# Interface edits in a minibinder against SsrA-binding protein

The target was SsrA-binding protein from Actinomycetota, a partner of tmRNA in rescuing stalled ribosomes. The site spanned a short N-terminal helix, neighbouring strands and loops, and the C-terminal helix.

Target sequence, possibly one domain of the protein: MSEANDRTVATNRRARHAFDLLDTWEAGLVLRGSEVKSLRDAKVQITESFGRPENGEIWLLGLHISPYSMSGGEGMGHDPDRPRKLLLHRAEIRRITERMNLEGLSLIPLRLYFKAGHAKVEIALARGRKLHDKRQALARREADREADRAMARGRRR

Starting 92-residue, three-helix binder: QPYSPSQFQQILDAMSLLRRLLERLDEDEDEDEDEDEEELLAAAFVLLHQLQQLFYNVKYQSSQSGSGGSAEEEAEIQAYIREAAQRIQRSQ

In silico complex, binder last:
């Protein structure tokens, strides 16, 4: 009906390029009032965040929501980096957890948004591209650069 | 339950590799490697997430045993991860 009610707060654009994205889900995100205020100002860092199954729940870790500075006391704000529980159906939690364990997948947030006034996150099962080949290529190129620099120094007198 | 020193070494090794990868991005100001820059950023992003997962695994295990990295070391690692994430997001 109304697209104007959905407001994207943050998009993890690198994830779509860096990972093979598989299944996705929309999860609720339980926030404190100060976190909601910061989120509406887009004061959030989604890039380093990831989902982790723990004790029958799924938690979003590494999500940084900047403090709301107007409260005046430490008990009135929030821990910017606290773990935040995702609201998912029990069957969804079970399926995600099973696939992560069996297939060695990561759970990566793609987009954080408000939908009908509620904070939502789009999460994806993700398979990283093979980093091993990149690590070896990078190490080899760095060694070549060091050798070239050493040879250049040896030619100067 | 004691933690493994090799887990902490894995974090340090990943941080070292990520640091070298990001330094390579600074040295590649030549414009003839634009596709390599995007591939480097993608690799850095995957490595960042591997580092994050390693860090949180060690963090939760060390709270059980009381051994592992100090609170100062954990804060330094977390600060580095945040700076690296900002650097990756800021590029392009």
């Amino acid at each position: 009906m109304s697209e104007a009610n959905d407001r994207t707060v943050a998009t993890n654009r690198r994830a779509r390029h860096a990972f093979d994205l598989l299944d996705t889900w929309e999860a609720g995100l339980v926030l404190r009032g100060s976190e909601v205020k910061s989120l509406r100002d887009a004061k959030v860092q989604i890039t380093e965040s990831f989902g982790r199954p723990e004790n029958g729940e799924i938690w979003l870790l590494g999500l940084h929501i900047s403090p709301y500075s107007m409260s005046g006391g430490e008990g009135m704000g929030h821990d910017p980096d606290r773990p935040r529980k995702l609201l998912l159906h029990r069957a969804e939690i079970r399926r995600i957890t099973e696939r992560m364990n069996l297939e060695g997948l990561s759970l990566i947030p793609l987009r954080l948004y408000f939908k009908a006034g509620h904070a939502k996150v789009e999460i994806a099962l993700a398979r990283g591209r093979k980093l091993h080949d990149k690590r070896q290529a990078l190490a080899r190129r760095e060694a070549d650069r060091e050798a070239d620099r050493a040879m250049a120094r040896g030619r100067r007198r | 339950q004691p933690y493994s020193p090799s887990q902490f070494q894995q974090i340090l090794d990943a941080m070292s590799l990520l640091r070298r990868l990001l330094e390579r991005l600074d040295e590649d100001e030549d414009e003839d490697e634009d596709e390599d820059e995007e591939e480097l950023l993608a690799a850095a992003f995957v490595l960042l997430h591997q580092l994050q997962q390693l860090f949180y695994n060690v963090k939760y295990q060390s709270s059980q045993s009381g051994s592992g990295g100090s609170a100062e070391e954990e804060a330094e690692i977390q600060a580095y991860i945040r700076e690296a994430a900002q650097r990756i997001q800021r590029s392009q």

All structures and binding effects described here were computed, and none was measured. Each variant was made from, and compared with, the best design so far.

## The central helix and its flanks

Ala42Ser, Ala43Leu and Arg82Asn together reduced predicted binding. Binder Ser42 gained a hydrogen bond to target His17, and binder Leu43 reached target Leu131. However, the shorter, neutral Asn82 lost arginine's salt bridges to target Glu48 and Asp81 and its packing against His64, which may have outweighed those gains.

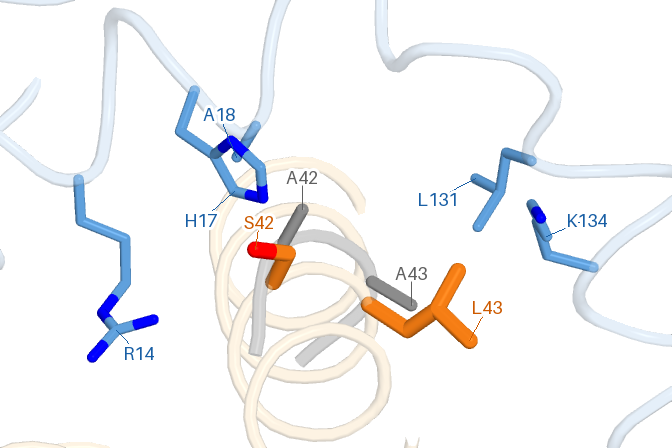
Ala42Ser and Ala43Leu near target His17, Ala18, Leu131 and Lys134, with old side chains gray, new ones orange and target residues blue. The close-ups each come from a single predicted structure, whose polar contacts are dashed; some don't hold up in repeat predictions, and the text doesn't count them.

With Phe45Gln, Tyr56Thr and Ile81Tyr, the modelled interface deteriorated sharply, and the binder could not be placed reliably. Its Phe45 had covered target Arg14, Ala15, Ala18, Phe19 and Thr47, and its Tyr56 had lain against target Phe50 and Leu61. Smaller polar residues probably covered these surfaces poorly.

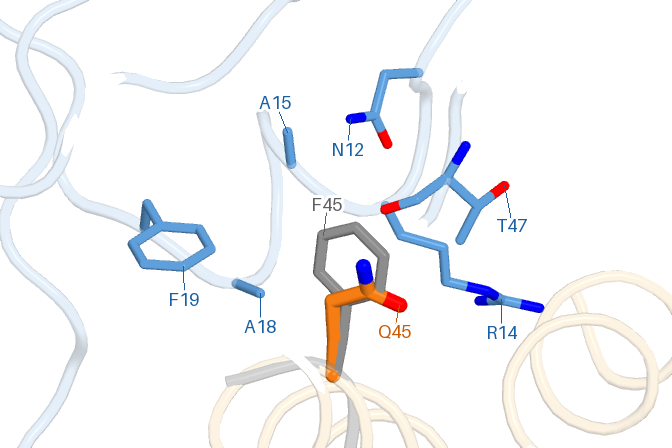
Phe45Gln, laid onto the earlier pose, near target Arg14, Ala18, Phe19 and Thr47.

Arg24Leu, Ala42Pro and Arg82Leu were predicted to be very harmful, leaving no dependable pose. Proline may have distorted binder helix 2 beside target Ala18, and leucine could not form the salt bridges of binder Arg82.

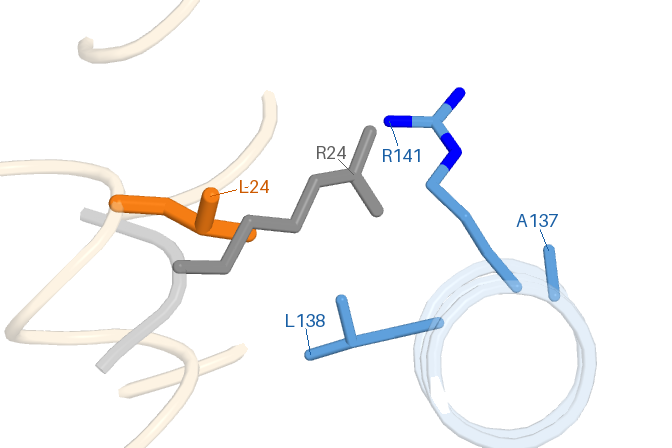
Arg24Leu near target Ala137, Leu138 and Arg141.

Leu47Ile, His49Ser and Arg82Asn also greatly reduced predicted binding, and the pose became uncertain. Serine was perhaps too small to replace binder His49 among target Phe19, Glu48 and Ile108, although the other edits could have contributed.

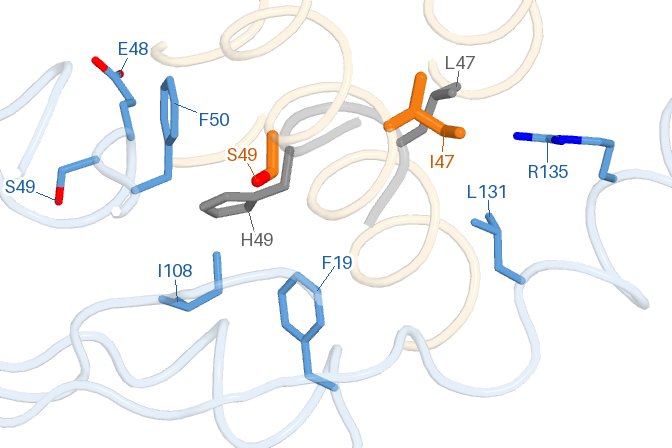
His49Ser and Leu47Ile near target Phe19, Glu48, Ile108 and Leu131.

His49Ile, Ala85Gly and Gln92Ser improved predicted binding and were carried forward. Binder Ile49 gave up a hydrogen bond to the backbone of target Thr47 but still met Phe19, Glu48 and Ile108, a partly hydrophobic patch that plausibly suited isoleucine. Binder Gly85 only grazed the target, and Ser92 made no lasting contact. Elsewhere, binder Gln86 gained a hydrogen bond to target Gln45.

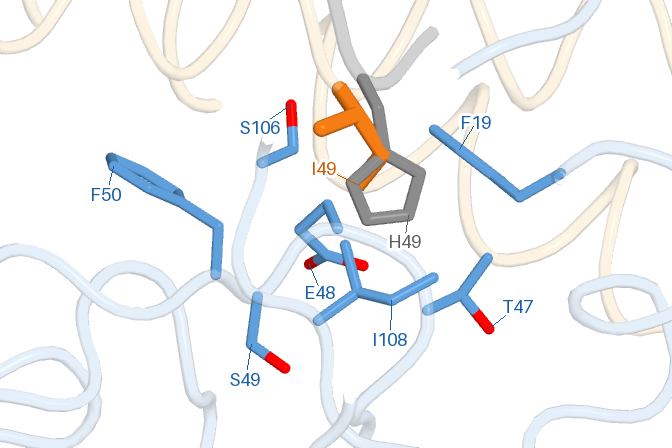
His49Ile among target Phe19, Thr47, Glu48 and Ile108.

## Contacts with the target's loops and strands

Ala42Tyr and Ile88Asn were predicted to weaken binding greatly, and no reliable complex emerged. Tyrosine may have been too bulky beside target Ala18, while the other edit removed an isoleucine that had rested against target Thr47.

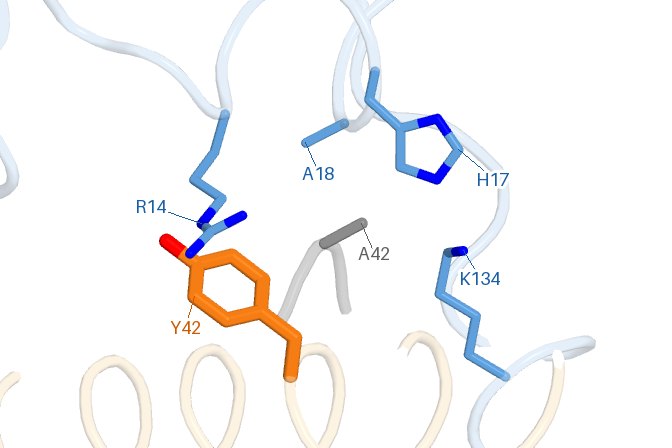
Ala42Tyr, laid onto the earlier pose, near target Arg14, His17, Ala18 and Lys134.

Predicted binding was reduced by Arg82Glu and Ile88Leu. Binder Arg82 had hydrogen-bonded to target His64 and paired with target Asp81. Glutamate did neither and was possibly repelled by the aspartate. Binder Leu88 kept its backbone hydrogen bond to target Arg14, but binder Glu38 and Leu41 lost their contacts with that arginine.

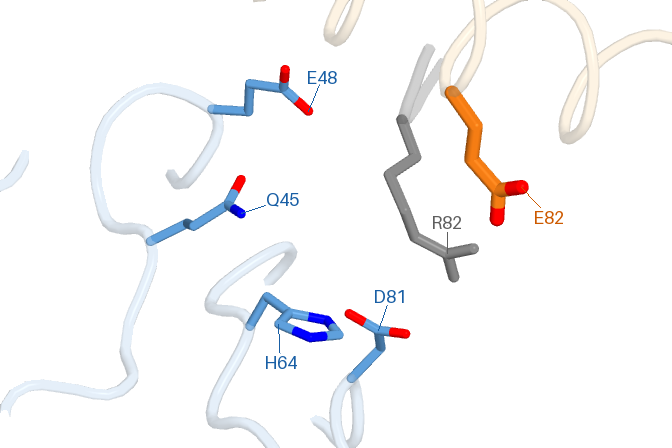
Arg82Glu near target Gln45, Glu48, His64 and Asp81.

The modelled interface deteriorated with Leu40Arg, Gln53Val and Gly85Leu. Binder Val53 still touched target Phe50 but lost the hydrogen bond to target Ser106, and neither of the other new residues held a contact. The binder shifted, perhaps because leucine did not fit where glycine had faced target Thr47 and Glu48.

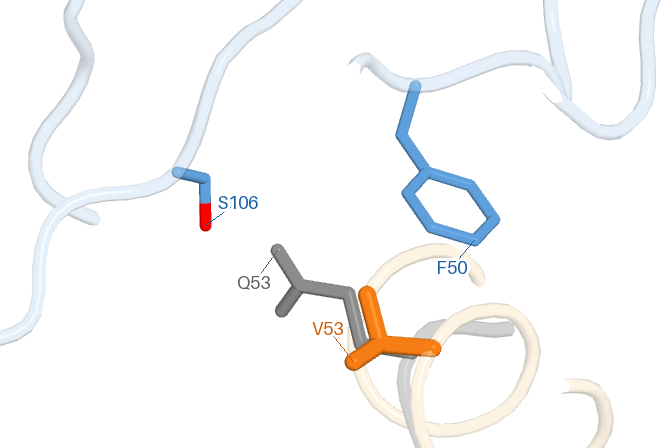
Gln53Val beside target Phe50 and Ser106.

Gln52Asn, Tyr56Trp and Ser91Ala were predicted to be helpful and were kept. Binder Trp56 lost tyrosine's hydrogen bond to the backbone of target Gly62 but extended the packing across Phe50, Leu61 and Gly62 to Pro83, suggesting that the larger ring suited this nonpolar surface. Binder Asn52 preserved the hydrogen bond to the backbone of target Glu48, while binder position 91 remained peripheral.

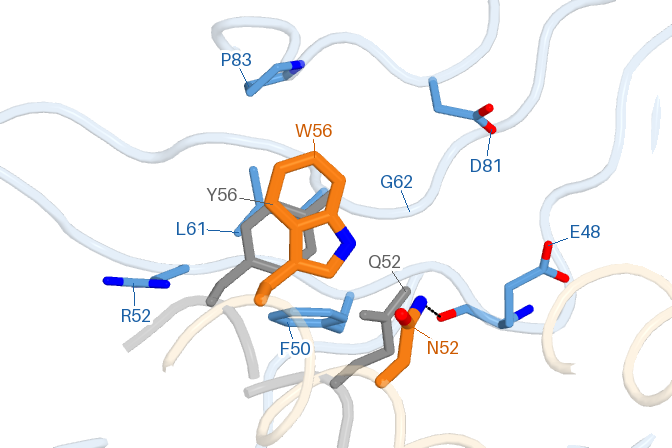
Tyr56Trp and Gln52Asn near target Glu48, Phe50, Leu61, Gly62 and Pro83.

## Along the target's terminal helices

Leu17Ile and Glu35Asp left predicted binding essentially unchanged and were not kept. Both edits were conservative, and neither position held a stable target contact before or after.

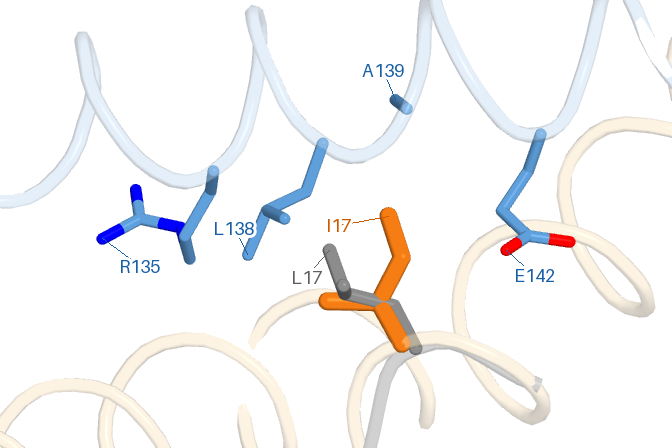
Leu17Ile, with the old binder laid onto the new pose, near target Arg135, Leu138 and Glu142.

Leu17Asp, Leu21Asn and Phe45Leu were predicted to be harmless, but did not displace the best design so far. Binder positions 17 and 21 were no longer engaging the target. Binder Leu45 lost target Asn12 and Ala15 but retained Arg14, Ala18, Phe19 and Thr47, so an aromatic ring seemed dispensable there.

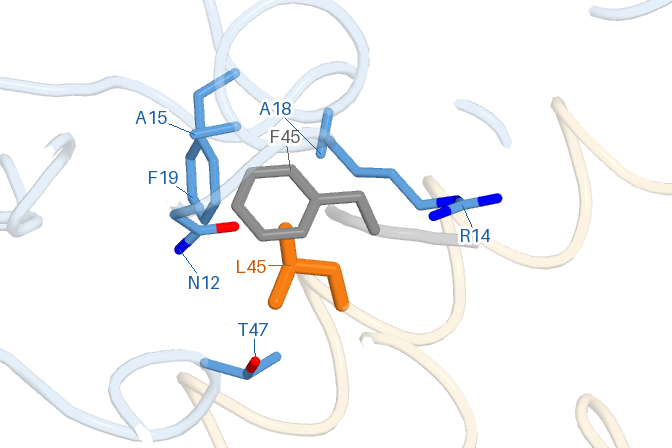
Phe45Leu among target Asn12, Arg14, Ala15, Ala18, Phe19 and Thr47.

Arg24Glu, Glu38Lys and Gln89Glu made little difference to predicted binding and were set aside. Binder position 24 switched its salt bridge from target Glu142 to Arg145, and binder Arg20 took over target Glu142. This may have offset the loss of binder Glu38's salt bridge to target Arg14 and binder Gln89's hydrogen bond to target Thr47.

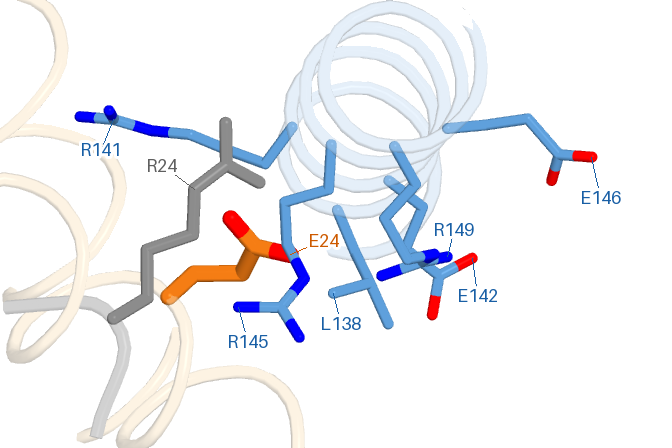
Arg24Glu near target Arg141, Glu142 and Arg145.

Predicted binding was about the same with Glu39Trp and Phe45Leu, which were not adopted. Leucine again preserved most of phenylalanine's packing. Binder Trp39 added contacts with target Leu131 and Lys134, and the contacts did not clearly explain the lack of a net gain.

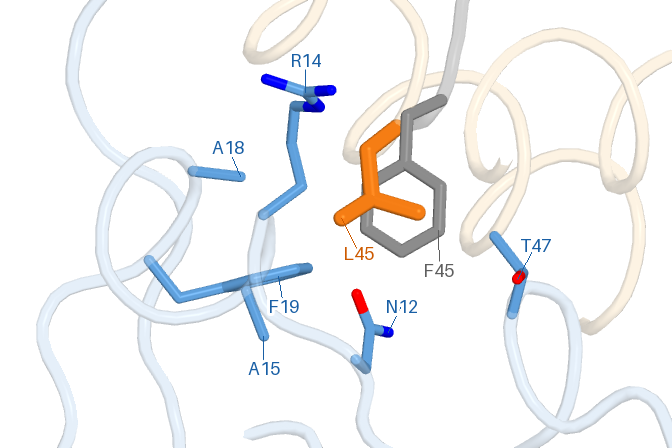
Phe45Leu beside target Arg14, Ala18, Phe19 and Thr47.

Phe45Met, Asn52Ser and Gln89Ala were likewise predicted to be harmless and were left behind. Binder Met45 met the same target residues as leucine had, and binder Ser52 still hydrogen-bonded to the backbone of target Glu48. Binder Ala89 lost the hydrogen bond to target Thr47 without evident cost.

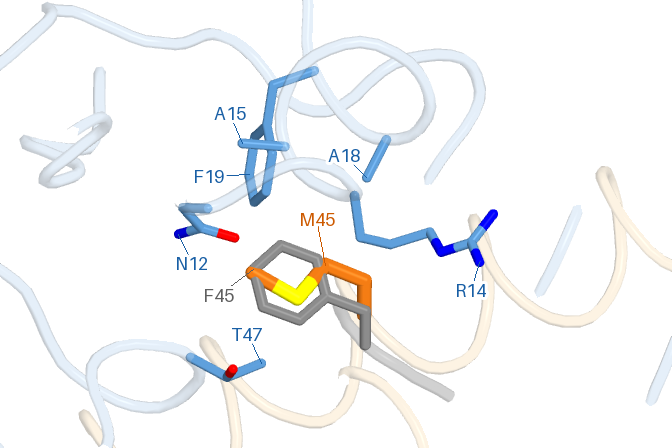
Phe45Met beside target Arg14, Ala18, Phe19 and Thr47.

## Around target Arg14 and Gln45

Asp28Ala and Ala42Asn were predicted to strengthen binding and were carried forward. Where alanine had touched only target Ala18, binder Asn42 also lay against target His17 and hydrogen-bonded to its backbone and to target Arg14. Binder Gln89 also gained contacts with target Arg13. Binder position 28 made no lasting contact, so the compact amide at 42 was the likelier cause, though it was not tested alone.

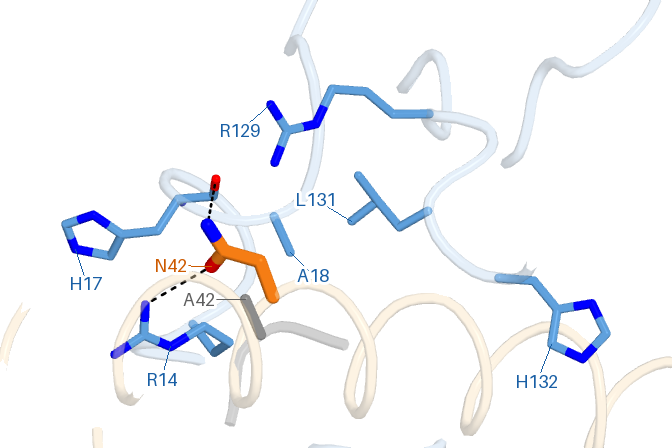
Ala42Asn near target Arg14, His17 and Ala18.

With Arg20Thr, Leu41Arg and Gln86Arg, the modelled interface deteriorated severely. Binder position 20 had no stable contact either way, but position 41 lost its packing against target Arg14, and binder position 86 lost its hydrogen bond to target Gln45. The pose moved, breaking the bonds from binder Glu38 and Asn42 to target Arg14. A new positive charge beside that arginine may have been responsible.

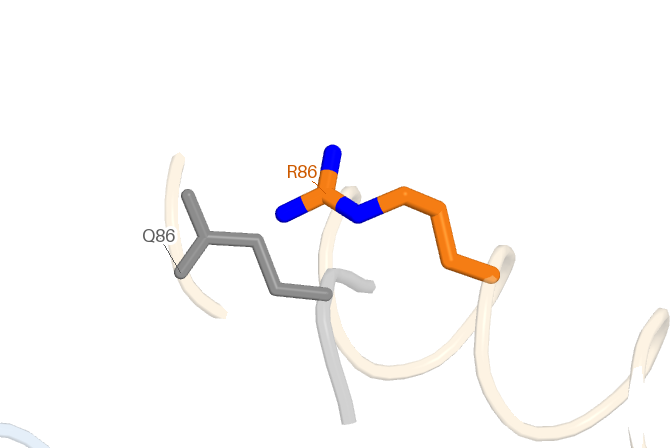
Gln86Arg, with the old binder laid onto the new pose and no target residue close enough to draw.

## The interface as a whole

The best design overall combined Asp28Ala, Ala42Asn, His49Ile, Gln52Asn, Tyr56Trp, Ala85Gly, Ser91Ala and Gln92Ser. Its interface was modelled with confidence, and its predicted binding was greatly improved over the start.

Final sequence: QPYSPSQFQQILDAMSLLRRLLERLDEAEDEDEDEDEEELLNAAFVLLIQLNQLFWNVKYQSSQSGSGGSAEEEAEIQAYIREAGQRIQRAS

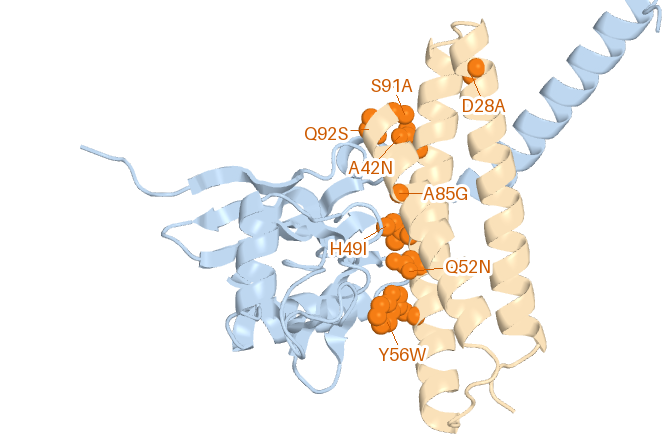
The final complex, with the target pale blue, the binder pale orange and side chains that differ from the start as orange spheres.

The predictions favored a hydrophobic face on binder helix 2: phenylalanine, leucine or methionine at 45 and isoleucine at 49 against target Phe19, with binder Trp56 over target Phe50, Leu61 and Pro83. Around it, they favored binder Asn42 and Leu41 at target Arg14, and a neutral hydrogen-bonding residue at binder position 52 for the backbone of target Glu48. Binder Gln53, Arg82 and Gln86 supplied hydrogen bonds to target Ser106, His64 and Gln45, respectively, while binder positions 17, 21 and 24 tolerated change.

Because edits came in groups, preferences at single positions remained inferences. On that basis, the predictions favored a binder that kept Arg82 and avoided proline or a bulky ring at 42, smaller polar residues at 45, 49 and 56, valine at 53, leucine at 85, and arginine at 41 or 86.